User: The target is an acyl carrier protein from Bacteroidota: MEKQELIAKINEVLAEEFEVEIEDITPEANIKSTLMLDSLSLVDMVALIESEFGVKIKGTEVSSILTFEALYDFIYERLA

The starting antibody Fv, numbered sequentially along each chain, is: VH: QVQLQETGGGLVQPGGSMKISCVTSGFTSSIYLFSWVRQSPGKGLEWVAEIVYLEGFETTYYAPSVKGRFTVSRDDSQNMVYLQMNNLRAEDTGIYYCAQVLPLRRAMPYWGQGTTVTVSS VL: DIVLTQTPLTLPVSPGQRATISCRASQSLRSRRSNFLNWYQQKPGQPPKLLVHAATNLASGVPARFSGSGSGTDFTLTIHPVEPEDFATYYCQQHAQSPLTFGGGTKLEIK

This is the structural model for those sequences.
Amino acid sequence: MEKQELIAKINEVLAEEFEVEIEDITPEANIKSTLMLDSLSLVDMVALIESEFGVKIKGTEVSSILTFEALYDFIYERLA
Amino acid sequence: QVQLQETGGGLVQPGGSMKISCVTSGFTSSIYLFSWVRQSPGKGLEWVAEIVYLEGFETTYYAPSVKGRFTVSRDDSQNMVYLQMNNLRAEDTGIYYCAQVLPLRRAMPYWGQGTTVTVSS
Amino acid sequence: DIVLTQTPLTLPVSPGQRATISCRASQSLRSRRSNFLNWYQQKPGQPPKLLVHAATNLASGVPARFSGSGSGTDFTLTIHPVEPEDFATYYCQQHAQSPLTFGGGTKLEIK
């Protein structure tokens, strides 16, 4: 899967699940504030990524994934 | 092939303590959400506690009726979930189920068979 | 706490008929487009079995004769046609607010 295609899919999945405008999901934007995540909904995001893309995110890793660009890179690097 | 099995129930006096266990197997997710749910003839189903775990992150939640008296935990093998119950009351009597909780939907598709806790003098 | 009130408490029906079970929430269970309500079936001596999640979505392996509907505070589980194996107790459960709460149950009985 091409990286731009992956990015589009990630944004679509996140916008639908967390009910935000897809235009608000930009590479530089902060994930937690943009998706309005708390501790429990952060776990929901990790579960969604595993379900949709087969990529597991550990608790020790999620704290360093602050922006959507970091999330895109994390997922892309771990796709076959 | 997700499997859950509760053990450790029995008779206990009011004010006493008891620890019940749930053996878990068949999970392939990096995220483990388990709830304890109890059931009594007079009160039906009541959610008691939940543990949320992924590597490097763990948090717990409690129903108001048990907060401060009950503690949910897991062991390092990640095959066991526990419920430590202190200062037990007659209204804590029931069948205690452990159930796997889906993170996004908070639905419980997998349940153990339950273990009976009886609080009686 | 969100209180879930189920009606009726007992519902006598004959096989082949339609059964309609109501769950009413003390507060809205809707967040934007999602309704945070699940339905379970329980037979004597068994744990509950998930039937419906998000008010309308059948769980894997649940027959099409089961359906969930409703939004906000008023939800319905419908069984049509009722089969002999459907005689059981049915519970609704909300996850819109902690603590998670269950309805009091509706016992579907043979008429």

Advisor: All structures and binding outcomes here are computational predictions, not assay results.

User: Comment on whether light Arg32 to Gln favours or disfavours binding.

Advisor: It is predicted to do neither. Both residues lie against target Glu19 and hydrogen-bond with it, so the positive charge seems unnecessary in this arrangement. The starting design remains the current lead.

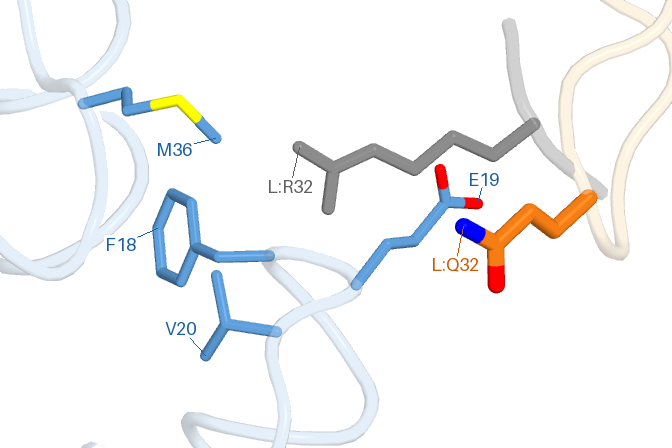
Light Arg32 to Gln near target Phe18 and Glu19, with the old side chain gray, the new orange and the target blue. Dashes in these pictures mark polar contacts in a single prediction; only those that persist from model to model count as bonds in the text.

User: Does combining heavy Ile31 to Arg, Leu33 to Phe and Leu54 to Phe with light Arg33 to Tyr make a better binder?

Advisor: No, a far worse one is predicted, with no reliable placement on the target. In the lead, heavy Ile31 covers target Val43, Val46 and Ala47, a nonpolar patch that probably suits arginine poorly. The larger rings could also crowd the interface, so no single edit can be blamed.

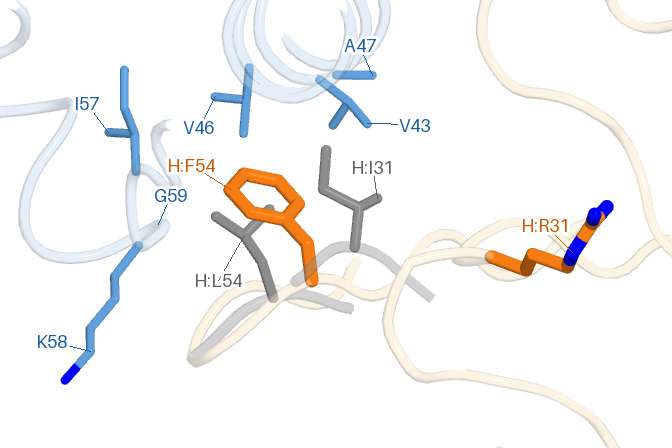
Heavy Leu54 to Phe and Ile31 to Arg near target Val43, Val46 and Ala47.

User: Weaker or stronger: the binder with light Ala96 to Val?

Advisor: Stronger, by prediction, and it becomes the current lead. Neither residue makes steady target contact, so the effect is probably indirect. Light Arg30 gains a salt bridge with target Glu19, while light Arg32 shifts to pair with Glu17 and touch Phe18.

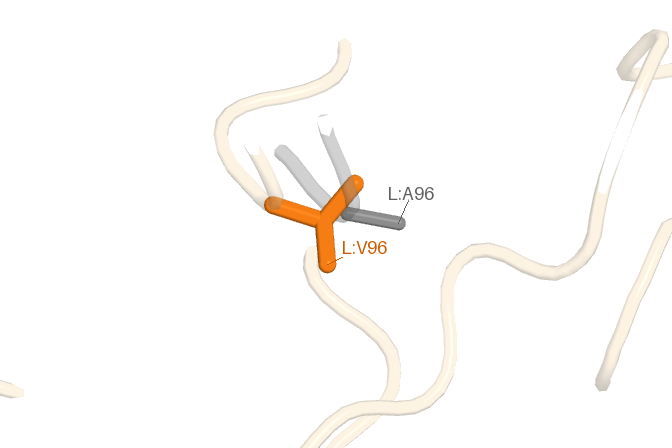
Light Ala96 to Val, with no target residue close enough to draw.

User: Does heavy Ser29 to Thr favour or disfavour binding?

Advisor: Neither, in the model. Both small hydroxyl side chains only graze target Glu50, and the lead keeps serine.

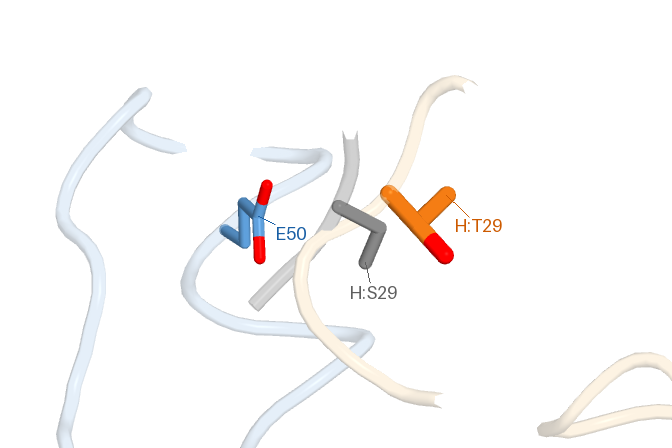
Heavy Ser29 to Thr beside target Glu50.

User: Do heavy Ser30 to Ile, Leu54 to Asp and Leu104 to Asn improve the binder?

Advisor: No, predicted binding is far worse, and the complex is uncertain. Heavy Leu54 normally meets target Val46, Lys58 and Gly59, while heavy Leu104 nestles against Glu17, Asp44 and Leu48. Making both leucines polar plausibly sacrifices packing, though the third edit may contribute.

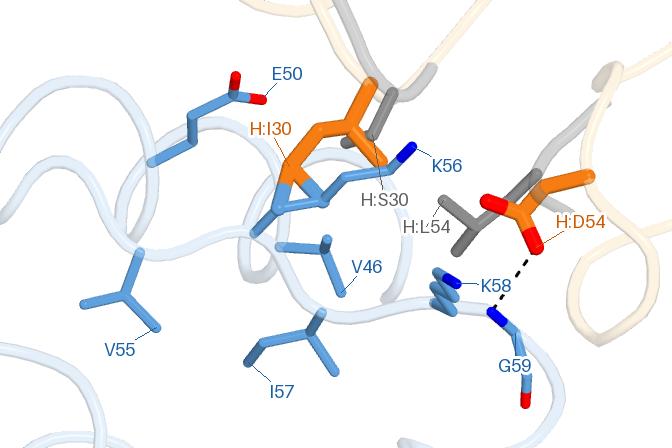
Heavy Leu54 to Asp and Ser30 to Ile near target Val46, Glu50 and Lys58.

User: Weaker or stronger with heavy Arg106 to Lys?

Advisor: Weaker, the prediction says. Lysine keeps the salt bridge with target Asp44 but loses arginine's contact with Leu40, and light Arg30 loses its bridge to Glu19. Charge alone seems insufficient here: arginine's broad, flat tip may supply useful packing too.

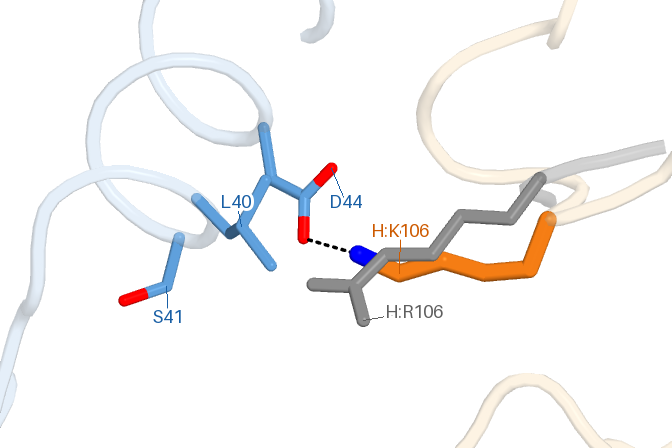
Heavy Arg106 to Lys near target Leu40 and Asp44.

User: Comment on how heavy Phe57 to Leu with light Arg30 to Tyr affects binding.

Advisor: The pair is predicted to favour binding and enters the current lead. Heavy position 57 moves from target Val43 to Gly59, and light Tyr30 gives up the Glu19 salt bridge. Heavy Tyr32 now covers target Val43, Val46 and Ala47, displacing heavy Ile31. This repacking may explain the gain, but neither edit is isolated.

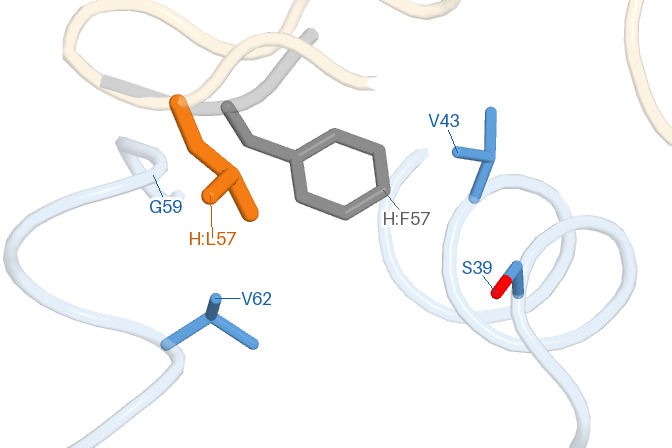
Heavy Phe57 to Leu near target Val43 and Gly59.

User: Do heavy Tyr32 to Phe, Glu55 to Asp and Pro103 to Thr make it a better binder?

Advisor: No, a worse one in the model. Heavy Asp55 and Thr103 keep their predecessors' contacts. Heavy Phe32, however, lacks the hydroxyl for bonding to target Glu50 and leaves the nonpolar patch, where heavy Ile31 partly returns. That loss is a plausible cause, though not tested alone.

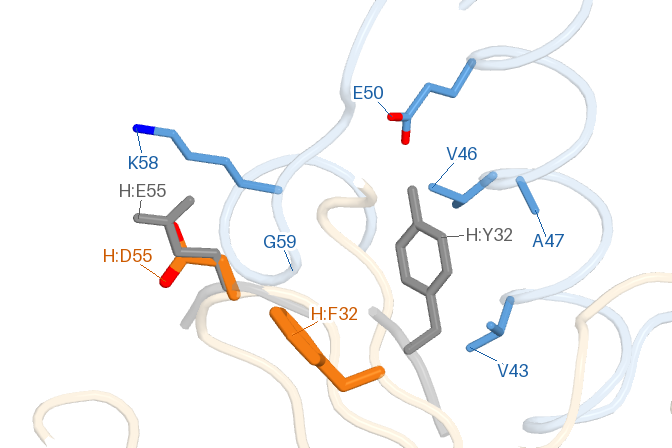
Heavy Glu55 to Asp and Tyr32 to Phe near target Val46, Glu50 and Lys58.

User: Weaker or stronger with heavy Leu33 to Ile, Leu54 to Gly and Leu104 to Glu?

Advisor: Far weaker by prediction, with no trustworthy bound arrangement. The first two leucines touch target Val43 and Val46 respectively. Glutamate at heavy 104 would sit between target Glu17 and Asp44, so repulsion is a reasonable suspect.

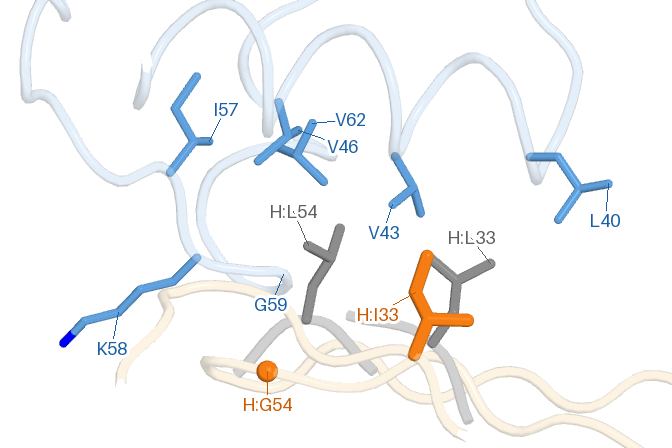
Heavy Leu54 to Gly and Leu33 to Ile, laid onto the earlier design's pose near target Val43 and Val46.

User: Do heavy Leu54 to Ile, Leu57 to Asn and Pro103 to Tyr, plus light Ser98 to Ile, favour binding?

Advisor: They are predicted to disfavour it sharply, leaving the docking unresolved. Both leucines border target Gly59, and heavy Pro103 rests against Ala47. Tyrosine may be too large for that spot, but four simultaneous edits obscure the cause.

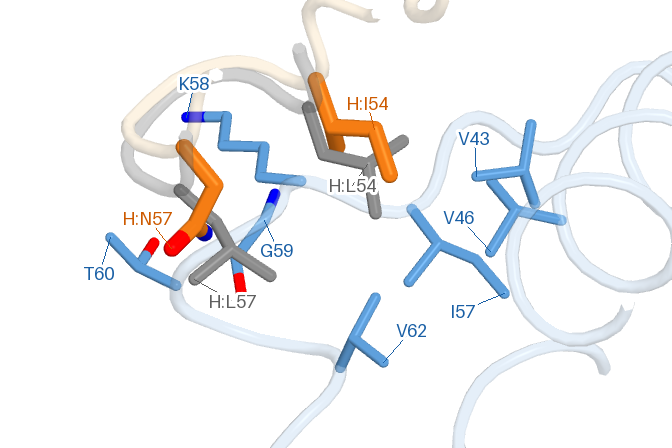
Heavy Leu54 to Ile and Leu57 to Asn near target Val46 and Gly59.

User: Is it a better binder with heavy Ile31 to Val, Val52 to Ile and Ala107 to Tyr, plus light Ser31 to Asp?

Advisor: Yes, it is predicted to be, and all four join the current lead. Heavy Ile52 reaches beyond target Val43 to Ser39 and Leu40, which may help. Heavy 31 and 107 make no steady target contact. Light Asp31 sits near the like-charged target Glu19, so the set may succeed despite it.

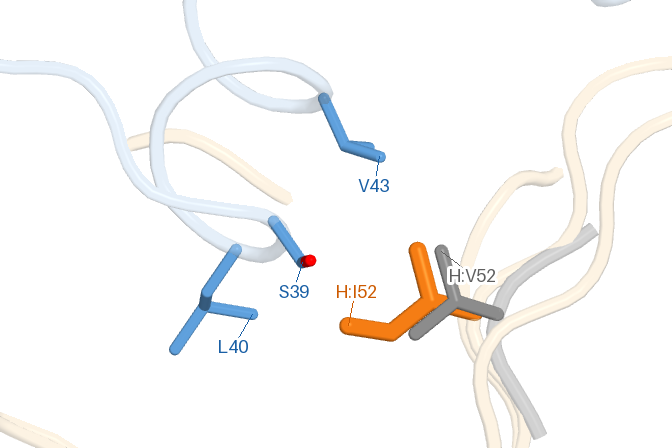
Heavy Val52 to Ile near target Ser39, Leu40 and Val43.

User: Weaker or stronger with light Asn35 to Ser?

Advisor: Neither, as modelled. The position has no lasting target contact with either residue, and the lead keeps asparagine.

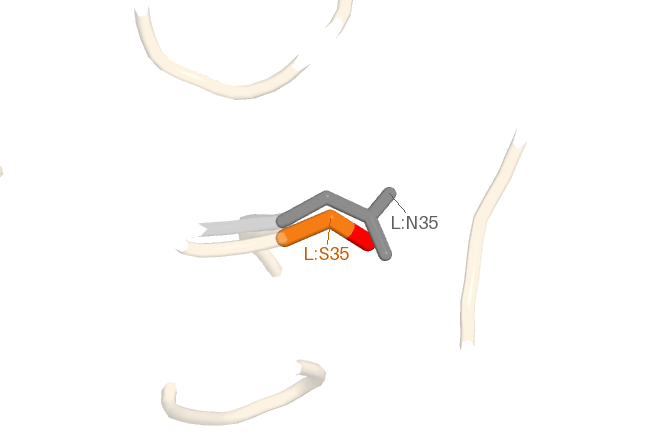
Light Asn35 to Ser, with no target residue within drawing range.

User: Comment on whether heavy Ser30 to Asp with Leu104 to His favours binding.

Advisor: This step is predicted to disfavour it. Heavy Asp30 moves from the fringe of target Glu50 and Lys56 to touch Lys58. Heavy His104 adds a hydrogen bond to target Glu17 and still meets Leu48, but no longer packs against Asp44. The new bond may not repay the altered fit, though either edit could be responsible.

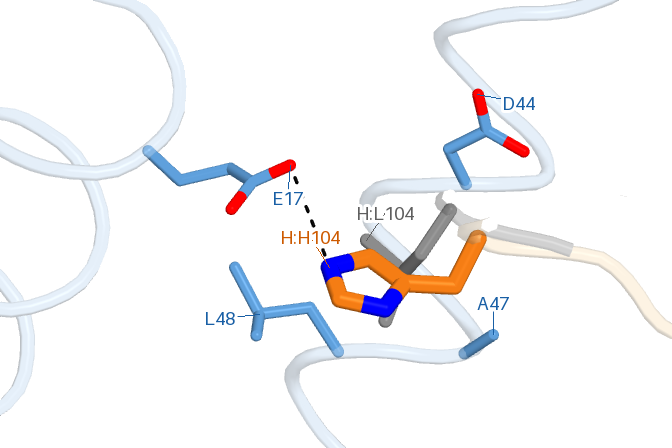
Heavy Leu104 to His near target Glu17, Asp44 and Leu48.

User: Do heavy Leu54 to Gly and Thr59 to Val make a better binder?

Advisor: No, predicted binding is about the same, and the lead stays. Heavy Val59 still touches target Ser39. Glycine gives up target Val43 and Val46, but heavy Val31 picks up Val43 and heavy Ser30 engages Ile57 and Lys58, perhaps compensating. Leucine at heavy 54 is thus dispensable here, suggesting that the earlier setback with glycine involved its companion edits.

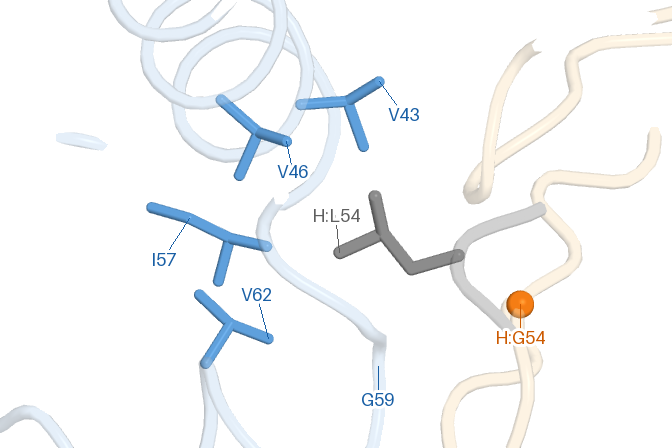
Heavy Leu54 to Gly near target Val43 and Val46.

User: Weaker or stronger with heavy Leu54 to Tyr, Pro103 to Ile and Arg105 to Gln, plus light Ser98 to Asp?

Advisor: Much weaker in prediction, and no dependable complex emerges. Heavy Gln105 cannot keep arginine's salt bridge with target Glu17, and the bulkier heavy 54 and 103 might crowd Val46 and Ala47. Their shares cannot be separated.

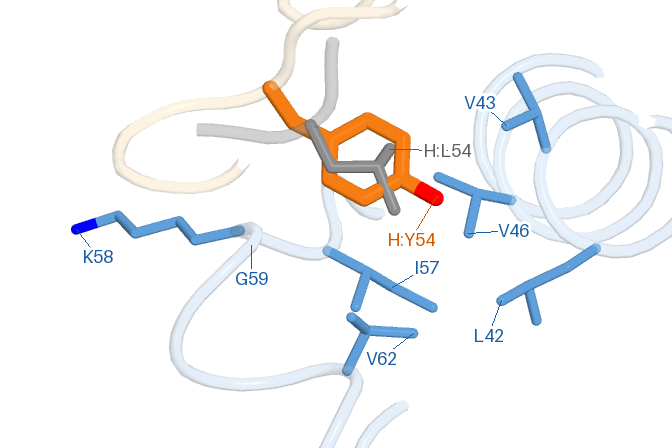
Heavy Leu54 to Tyr near target Val43, Val46 and Gly59.

User: Do heavy Leu57 to Phe and Pro103 to Gly, with light Arg33 to Lys, favour or disfavour binding?

Advisor: They strongly disfavour predicted binding. Heavy 57 loses target Gly59, heavy 103 loses Ala47, and light 33 trades its hold on Glu16 for a glancing touch of Glu19. Heavy Leu104 also loses its backbone hydrogen bond to target Asp44, perhaps because glycine loosens a loop that proline stiffens.

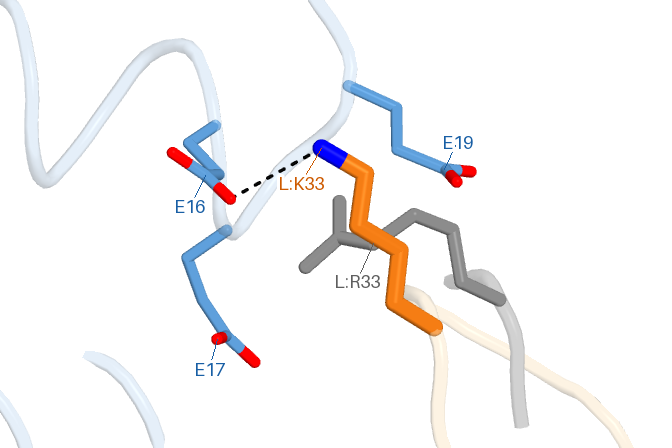
Light Arg33 to Lys near target Glu16, Glu17 and Glu19.

User: Do heavy Phe34 to Val and Ile52 to Val, with light Leu100 to Ala, improve the binder?

Advisor: Yes, in the prediction, and this becomes the current lead. Heavy 34 and light 100 make no steady target contact, while heavy 52 retreats to target Val43 alone, so isoleucine's reach is not essential. Heavy Val31 gains target Val46 and Ala47, and heavy Leu54 gains Lys58. Smaller side chains may let the loops resettle, but the contacts do not fully explain the gain.

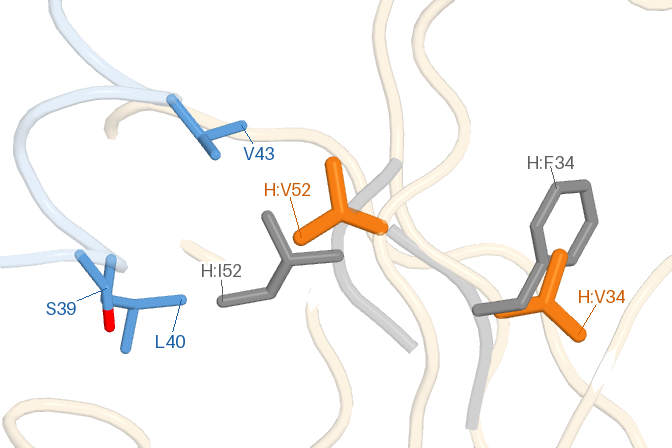
Heavy Ile52 to Val and Phe34 to Val near target Leu40 and Val43.

User: Which design is best overall, and what does this target want?

Advisor: That last lead, predicted to bind far better than the start, with a confidently modelled interface: VH: QVQLQETGGGLVQPGGSMKISCVTSGFTSSVYLVSWVRQSPGKGLEWVAEIVYLEGLETTYYAPSVKGRFTVSRDDSQNMVYLQMNNLRAEDTGIYYCAQVLPLRRYMPYWGQGTTVTVSS VL: DIVLTQTPLTLPVSPGQRATISCRASQSLYDRRSNFLNWYQQKPGQPPKLLVHAATNLASGVPARFSGSGSGTDFTLTIHPVEPEDFATYYCQQHVQSPATFGGGTKLEIK

It carries heavy Val31, Val34, Leu57 and Tyr107, and light Tyr30, Asp31, Val96 and Ala100.

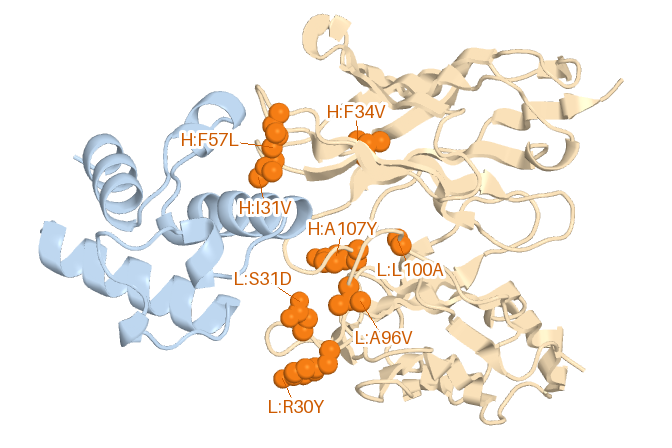
The final complex, target pale blue and binder pale orange, with side chains that differ from the start as orange spheres.

The predictions favour compact nonpolar side chains over target Val43, Val46, Ala47 and Leu48, supplied by heavy Val31, Val52, Pro103 and Leu104, with heavy 54 tolerating glycine in one combination. They favour arginines facing the acidic residues: heavy 106 at target Asp44, heavy 105 at Glu17, light 32 at both, and light 33 at Glu16. At the edges, heavy Ser30 hydrogen-bonds to target Glu50, heavy Glu55 pairs with Lys58, and heavy Tyr61 meets Ser39 and Leu40. Positions without direct contact can matter too, as light Val96 shows.

The predictions argue against lysine at heavy 106 and, less certainly because those edits come in groups, against replacing heavy Pro103, putting polar or acidic residues at heavy 104, or crowding the nonpolar patch with bulky or charged side chains.